How can a small helical protein grip a strand surface where greasy side chains mix with histidines and are flanked by both acids and a base? That is the problem posed by this site on an IS200/IS605 family transposase from Cyanophyceae.

Target sequence: MLPRKGSHAIFSIQLHFMFITKYRKHVITAPILERMHGIFANICIKTNCILVEFSGEQDHVHLLVDYHPDNNISDFTSSLKSASSRIIRKEFKEHIEKFYWKPLFWSSSYYVASSGGAPIDKLRKYIKEQDVSTK

Starting binder, 68 residues: QRNPQVPRMPADDLEALLAVGQRQLAKVEEAMKDRSVSGRVRRSQERYHAFYKLIVADAERERSYPAQ

Predicted complex (target, then binder):
Amino acid sequence: MLPRKGSHAIFSIQLHFMFITKYRKHVITAPILERMHGIFANICIKTNCILVEFSGEQDHVHLLVDYHPDNNISDFTSSLKSASSRIIRKEFKEHIEKFYWKPLFWSSSYYVASSGGAPIDKLRKYIKEQDVSTK
Amino acid sequence: QRNPQVPRMPADDLEALLAVGQRQLAKVEEAMKDRSVSGRVRRSQERYHAFYKLIVADAERERSYPAQ
């Protein structure tokens, strides 16, 4: 019998994400990183996920997410990138404008894998998305 | 071997992924030399280590595929 879809399943799925800044610009500062932590945590809460770990340096961030399987991974990733790009560009406008004159922040490419690095998760690491910095 | 449903990553993005992955892998390997950390910290380091090893391996493999 196939497992039931939906919120009644017992699950343990952890995903690692890495997002890289567009052109690998060293745009991320400590205040920006702290703000991103809150933005990503809030999105995880709204989608029944948990942001387990978050870190970053000037040109990238890393997220460990306890992932709810009812989400579409492409939509979830787009929400993380789009919301963080929009909010950070608005709240740190003077700083961001030193690096980007277009409404962008993240590279369209990203990396994602399950915790433990199972081969099936490699199929998702190269999903290319449109630039999510617009709007 | 290569999954054809996954588009080729642009070369610049691939090199960025490899560069960041190699840097982070080296940092976590250096940090793991400190045997005095708590079990929680060590398990976290092991997760990062595995993750960045995957990134480097996968980026090197993607770079090795022939251009078609």

The target's strands present M18, I20, Y111, H16, H60 and H62 along with the acids E53 and E57, while its loops contribute R24, D59 and S109. The binder meets them mainly with its second and third helices. All structures and binding outcomes here are computed, not measured.

## Round 1

What do the binder substitutions A16D in helix 2 and S44Q in helix 3 do?

Prediction: Together they boost binding, and both are kept. A16 merely rests against target R24, whereas D16 forms a salt bridge with it and also reaches I20. Q44 preserves serine's hydrogen bond to target E53 and adds packing. Either change could be responsible.

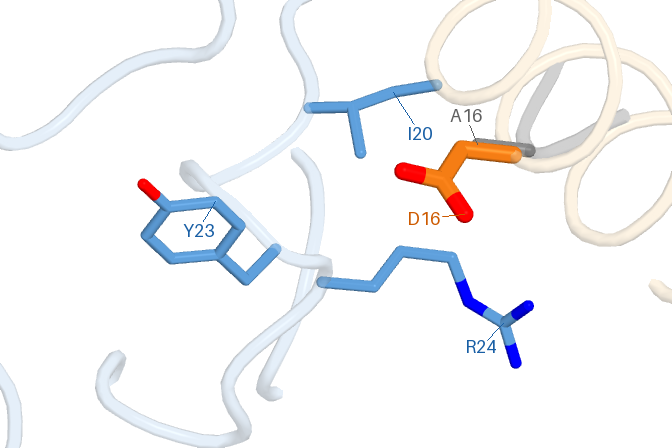
A16D beside target I20, Y23 and R24, with the old side chain gray, the new one orange and target residues blue. These views use one predicted model apiece and draw its polar contacts as dashes; the text goes by what most predictions agree on, which may be fewer bonds.

## Round 2

How does M9F, in the loop after helix 1, fare?

Prediction: Affinity is lower, so M9 stays. Methionine and phenylalanine both lie against target S109, and the contacts do not explain the loss.

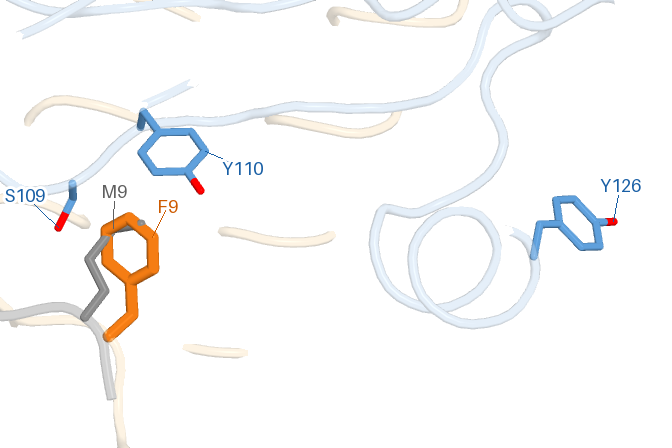
M9F with target S109, Y110 and Y126.

## Round 3

What follows from P7A in helix 1?

Prediction: Binding is greatly improved, and A7 is carried forward. Neither residue steadily touches the target, but nearby binder residues gain contacts: P4 meets target D121, and Q5 packs against target Y111 and hydrogen-bonds to the backbone of V112. Proline restricts the backbone and lacks an amide hydrogen, so removing it may let this segment settle against the target strand.

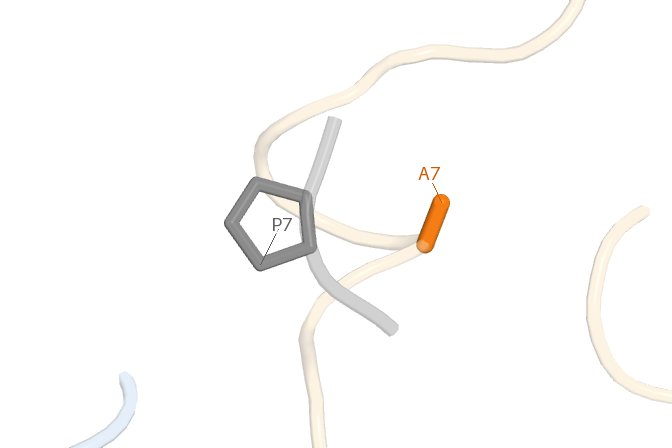
P7A, with the old binder laid onto the new pose and no target residue near enough to draw.

## Round 4

What about Y52L and P66R, both in helix 3?

Prediction: The calculation favors the pair, and both join the design. Y52 grazes target M18 and H62, L52 grazes only M18, and position 66 makes no steady contact either way. Binder F51 gains target F17, while binder Q24 and Q44 lose hydrogen bonds and Y48 leaves target H16. Better helix formation or seating is plausible, but neither substitution is tested alone.

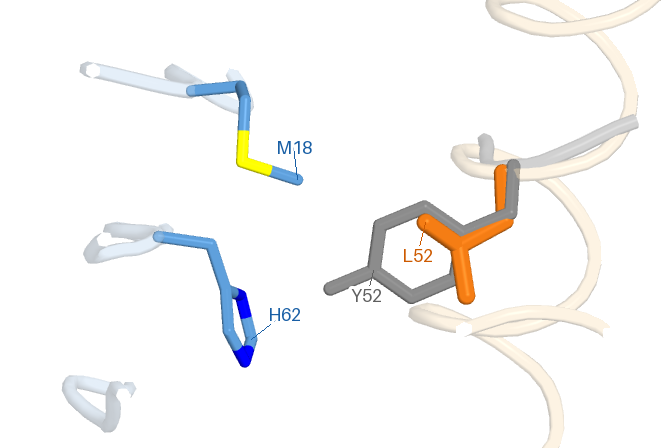
Y52L near target M18 and H62.

## Round 5

Do R8K in helix 1 and D16E in helix 2 alter binding?

Prediction: Binding is essentially unchanged, and neither is kept. Both preserve charge, and position 8 stays clear of the target. D16 by now only packs against target R24; the longer E16 also reaches Y23, with no evident benefit.

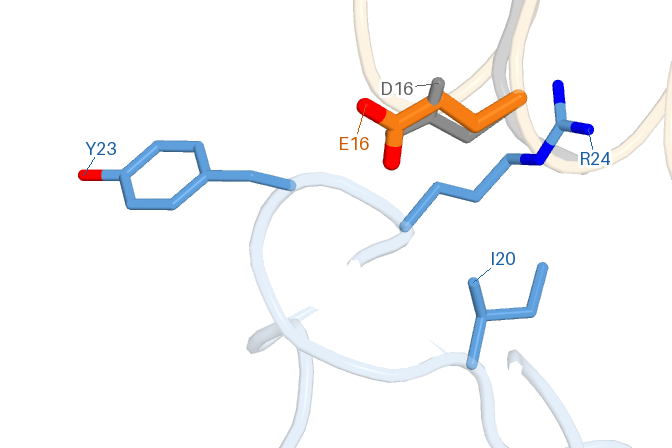
D16E with target I20, Y23 and R24.

## Round 6

What happens when D16K and R23E reverse two charges in helix 2?

Prediction: Affinity is about the same, so both are set aside. K16 lies against target Y23 and R24. Binder R23 bridges target E57 and D59 but sits near the like charge of R24; E23 trades those bridges for one with R24. This mixed patch seems to accept either arrangement.

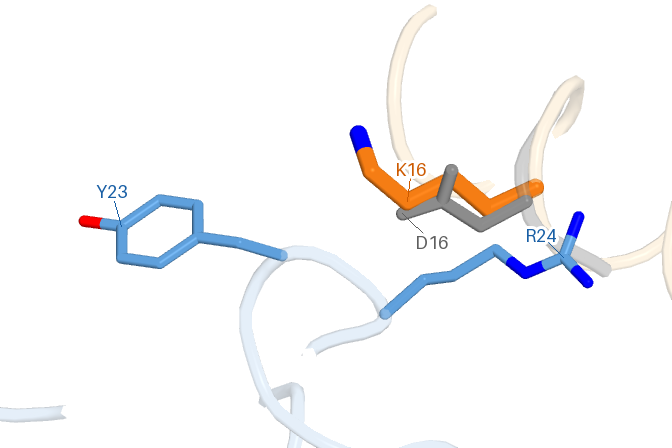
D16K beside target Y23 and R24.

## Round 7

How does the loop respond to M9H?

Prediction: Binding is reduced, and methionine remains. H9 still touches target S109, but binder D13 switches its hydrogen bond from S109 to S108. That shift may contribute, although phenylalanine is disfavored without it.

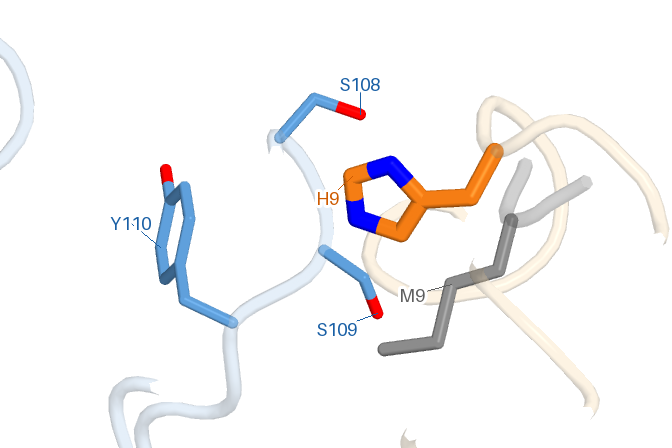
M9H with target S108, S109 and Y110.

## Round 8

What is the effect of P4Y in helix 1?

Prediction: Binding holds level, and P4 is retained. Proline only brushes target D121, and tyrosine finds no steady partner. Removing a proline is evidently no general recipe.

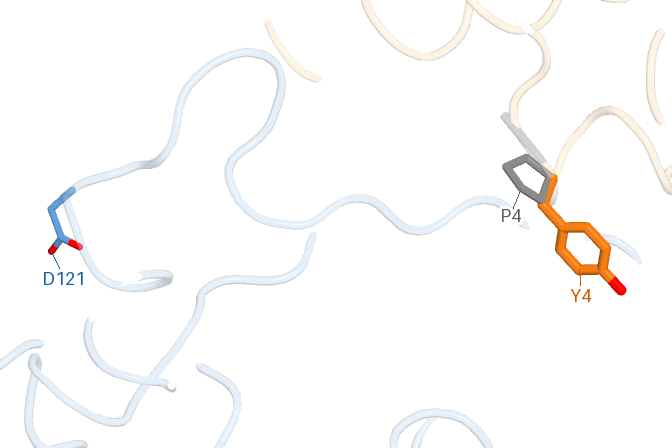
P4Y near target D121.

## Round 9

Where do Q44L and D58S, both in helix 3, leave the design?

Prediction: Affinity hardly moves, and the pair is dropped. Q44 packs against target E53, whereas L44 only skims V52, E53 and L64. S58 keeps aspartate's hydrogen bond and packing with target Y111, suggesting that this contact needs no charge. Binder R47 loses target E53 and L64, perhaps offset by new contacts from binder N3, Q5 and R8.

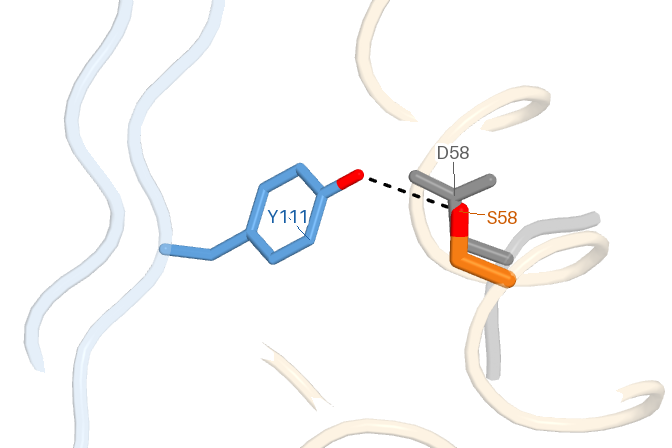
D58S against target Y111.

## Round 10

What does N3Y do near the binder's amino terminus?

Prediction: Binding is unchanged, so N3 stays. Asparagine lightly touches target Y111 and P119, while tyrosine rests on D121. Binder L54 also gains target Y111, A118 and P119, showing that added contacts need not raise predicted affinity.

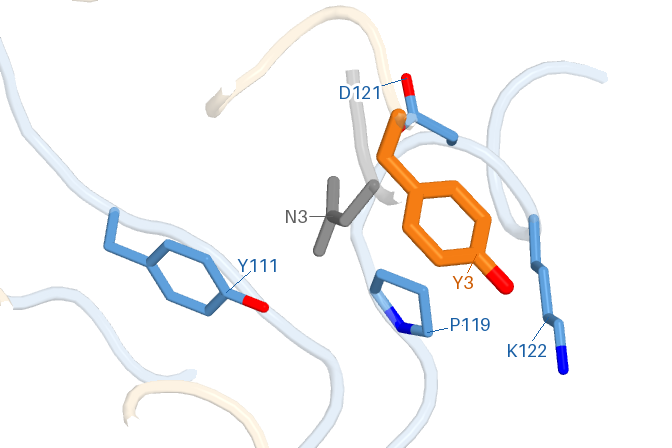
N3Y with target Y111, P119, D121 and K122.

## Round 11

How do Q44E and I55K in helix 3 compare with the best design so far?

Prediction: They diminish binding and are discarded. E44 still packs against target E53 but brings a like charge to it. K55 occupies isoleucine's place against target M18 and Y111, putting a charged side chain on a largely nonpolar patch. Binder Q5 also loses target Y111, and F51 loses F17. Either mismatch could explain the decline.

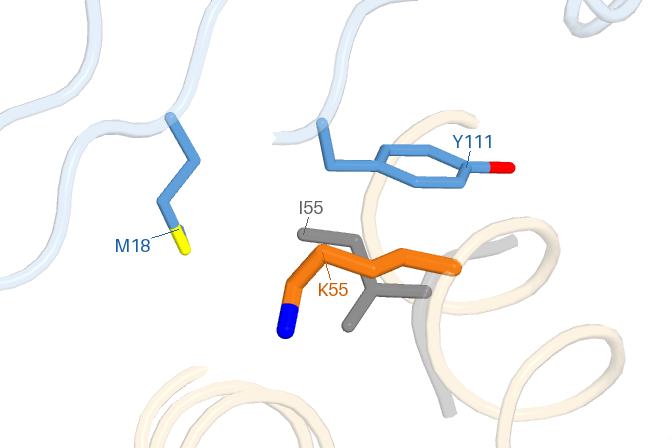
I55K against target M18 and Y111.

## Round 12

What comes of V6W in helix 1 with K27N in helix 2?

Prediction: Affinity is far lower, and neither is adopted. The shorter, neutral N27 gives up lysine's salt bridge with target E57. W6 contacts target Y111 as valine does, but binder D58 stops packing there and F51 loses target A113. Crowding, the lost charge pair, or both may be at work.

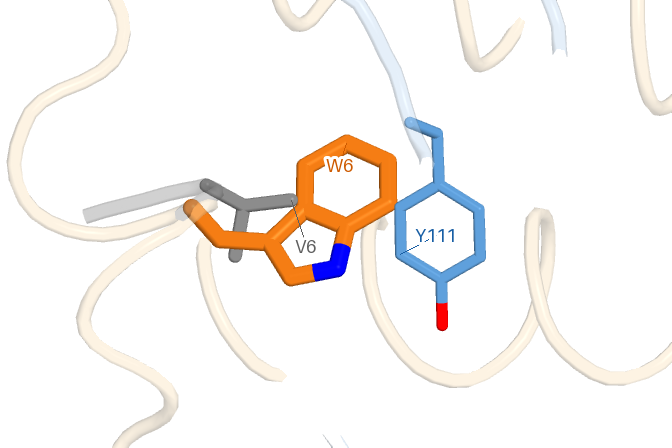
V6W beside target Y111.

## Round 13

How do the helix 2 neighbors A19R and V20Y fare?

Prediction: The calculation strongly disfavors them, so A19 and V20 remain. Alanine barely reaches target R24, whereas R19 places a positive charge near it. V20 nestles among target M18, I20, R24 and H60; Y20 loses R24, while binder L17 loses target I20 and I55 loses M18. The ring may wedge the surfaces apart, though its effect cannot be separated from the repulsion.

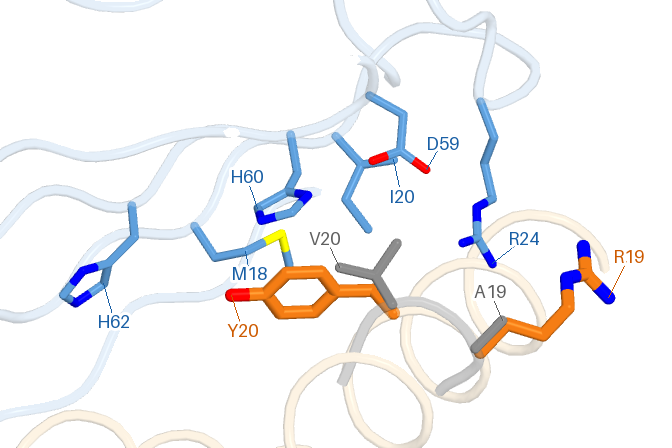
V20Y and A19R with target M18, I20, R24, D59, H60 and H62.

## Round 14

What if M9W in the loop accompanies Q44S in helix 3?

Prediction: There is no clear change, and neither is kept. W9 extends methionine's contact with target S109 to Y110 and Y111, and S44 hydrogen-bonds to target E53 where glutamine packs. The two effects could mask each other, but size alone seems a poor explanation for the earlier losses at position 9.

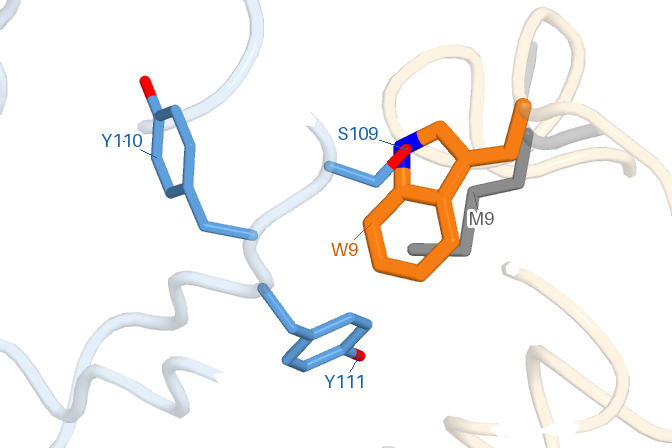
M9W with target S109, Y110 and Y111.

## Round 15

What results from D13M and D16E in helix 2?

Prediction: Affinity is similar, and both aspartates stay. M13 still packs against target S109 but cannot replace aspartate's hydrogen bonds to S107 and S109. E16 touches target R24 as D16 does. Those hydrogen bonds appear dispensable in this pairing, perhaps because water competes for them.

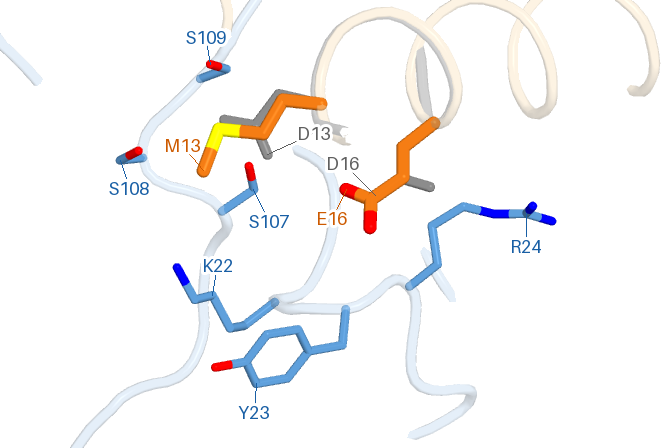
D13M and D16E with target K22, Y23, R24, S107, S108 and S109.

## Round 16

What do Q24L in helix 2 and R47S in helix 3 bring?

Prediction: Binding stays much the same, and the pair is left out. L24 keeps glutamine's contact with target H60 and adds M18, which binder V20 loses. S47 exchanges arginine's E53 salt bridge and L64 packing for a hydrogen bond to target H16, while binder Q44 regains one to E53. The trades may roughly cancel.

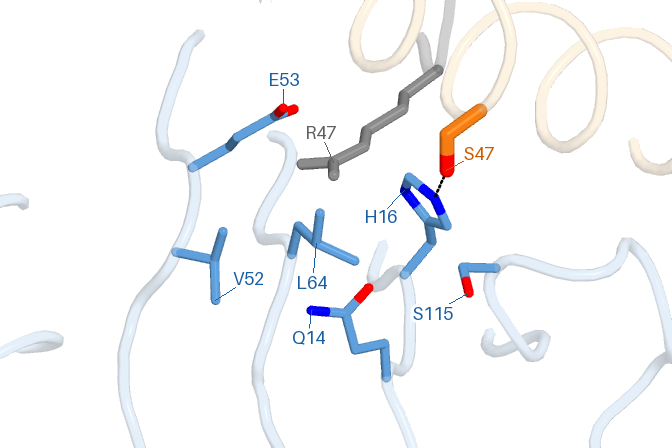
R47S with target Q14, H16, V52, E53, L64 and S115.

## What the target wants

The best design overall comes from round 4 and carries P7A, A16D, S44Q, Y52L and P66R. Its predicted binding is far better than the starting binder's, and its interface is modelled with confidence.

Final binder: QRNPQVARMPADDLEDLLAVGQRQLAKVEEAMKDRSVSGRVRRQQERYHAFLKLIVADAERERSYRAQ

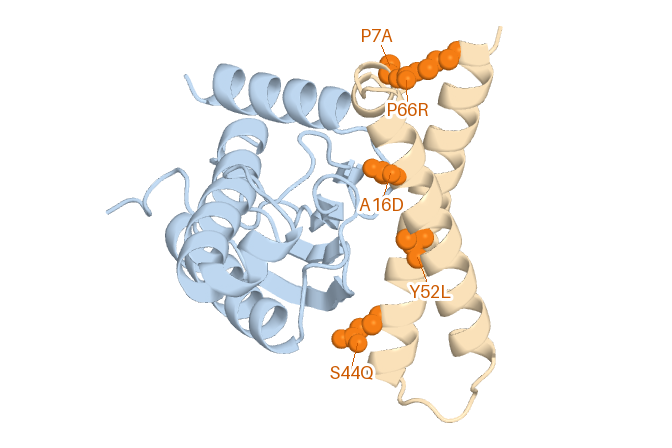
The final complex, with the target pale blue, the binder pale orange and side chains that differ from the start as orange spheres.

The predictions favor a nonpolar center, with binder L17, V20, F51 and I55 covering target M18, I20 and Y111, and binder Y48 against the target's H60 and H62. L17, Y48 and F51 are never varied, so their importance is inferred from contacts. Alanine at binder position 7 is the one gain shown in isolation, apparently letting Q5 reach target Y111 and V112. At position 9, methionine is preferred to phenylalanine or histidine.

Around the rim, the calculations favor keeping binder K27 opposite target E57, a neutral residue at 44 beside target E53, and a hydrogen-bonding side chain at 58 for target Y111. Binder positions 13, 16, 23, 24 and 47 tolerate different chemistry in the combinations tried. The features to avoid, each disfavored only as part of a pair, are bulky rings at 6 or 20, lysine at 55, a short neutral residue at 27, and like charges facing target R24 from position 19 or target E53 from position 44.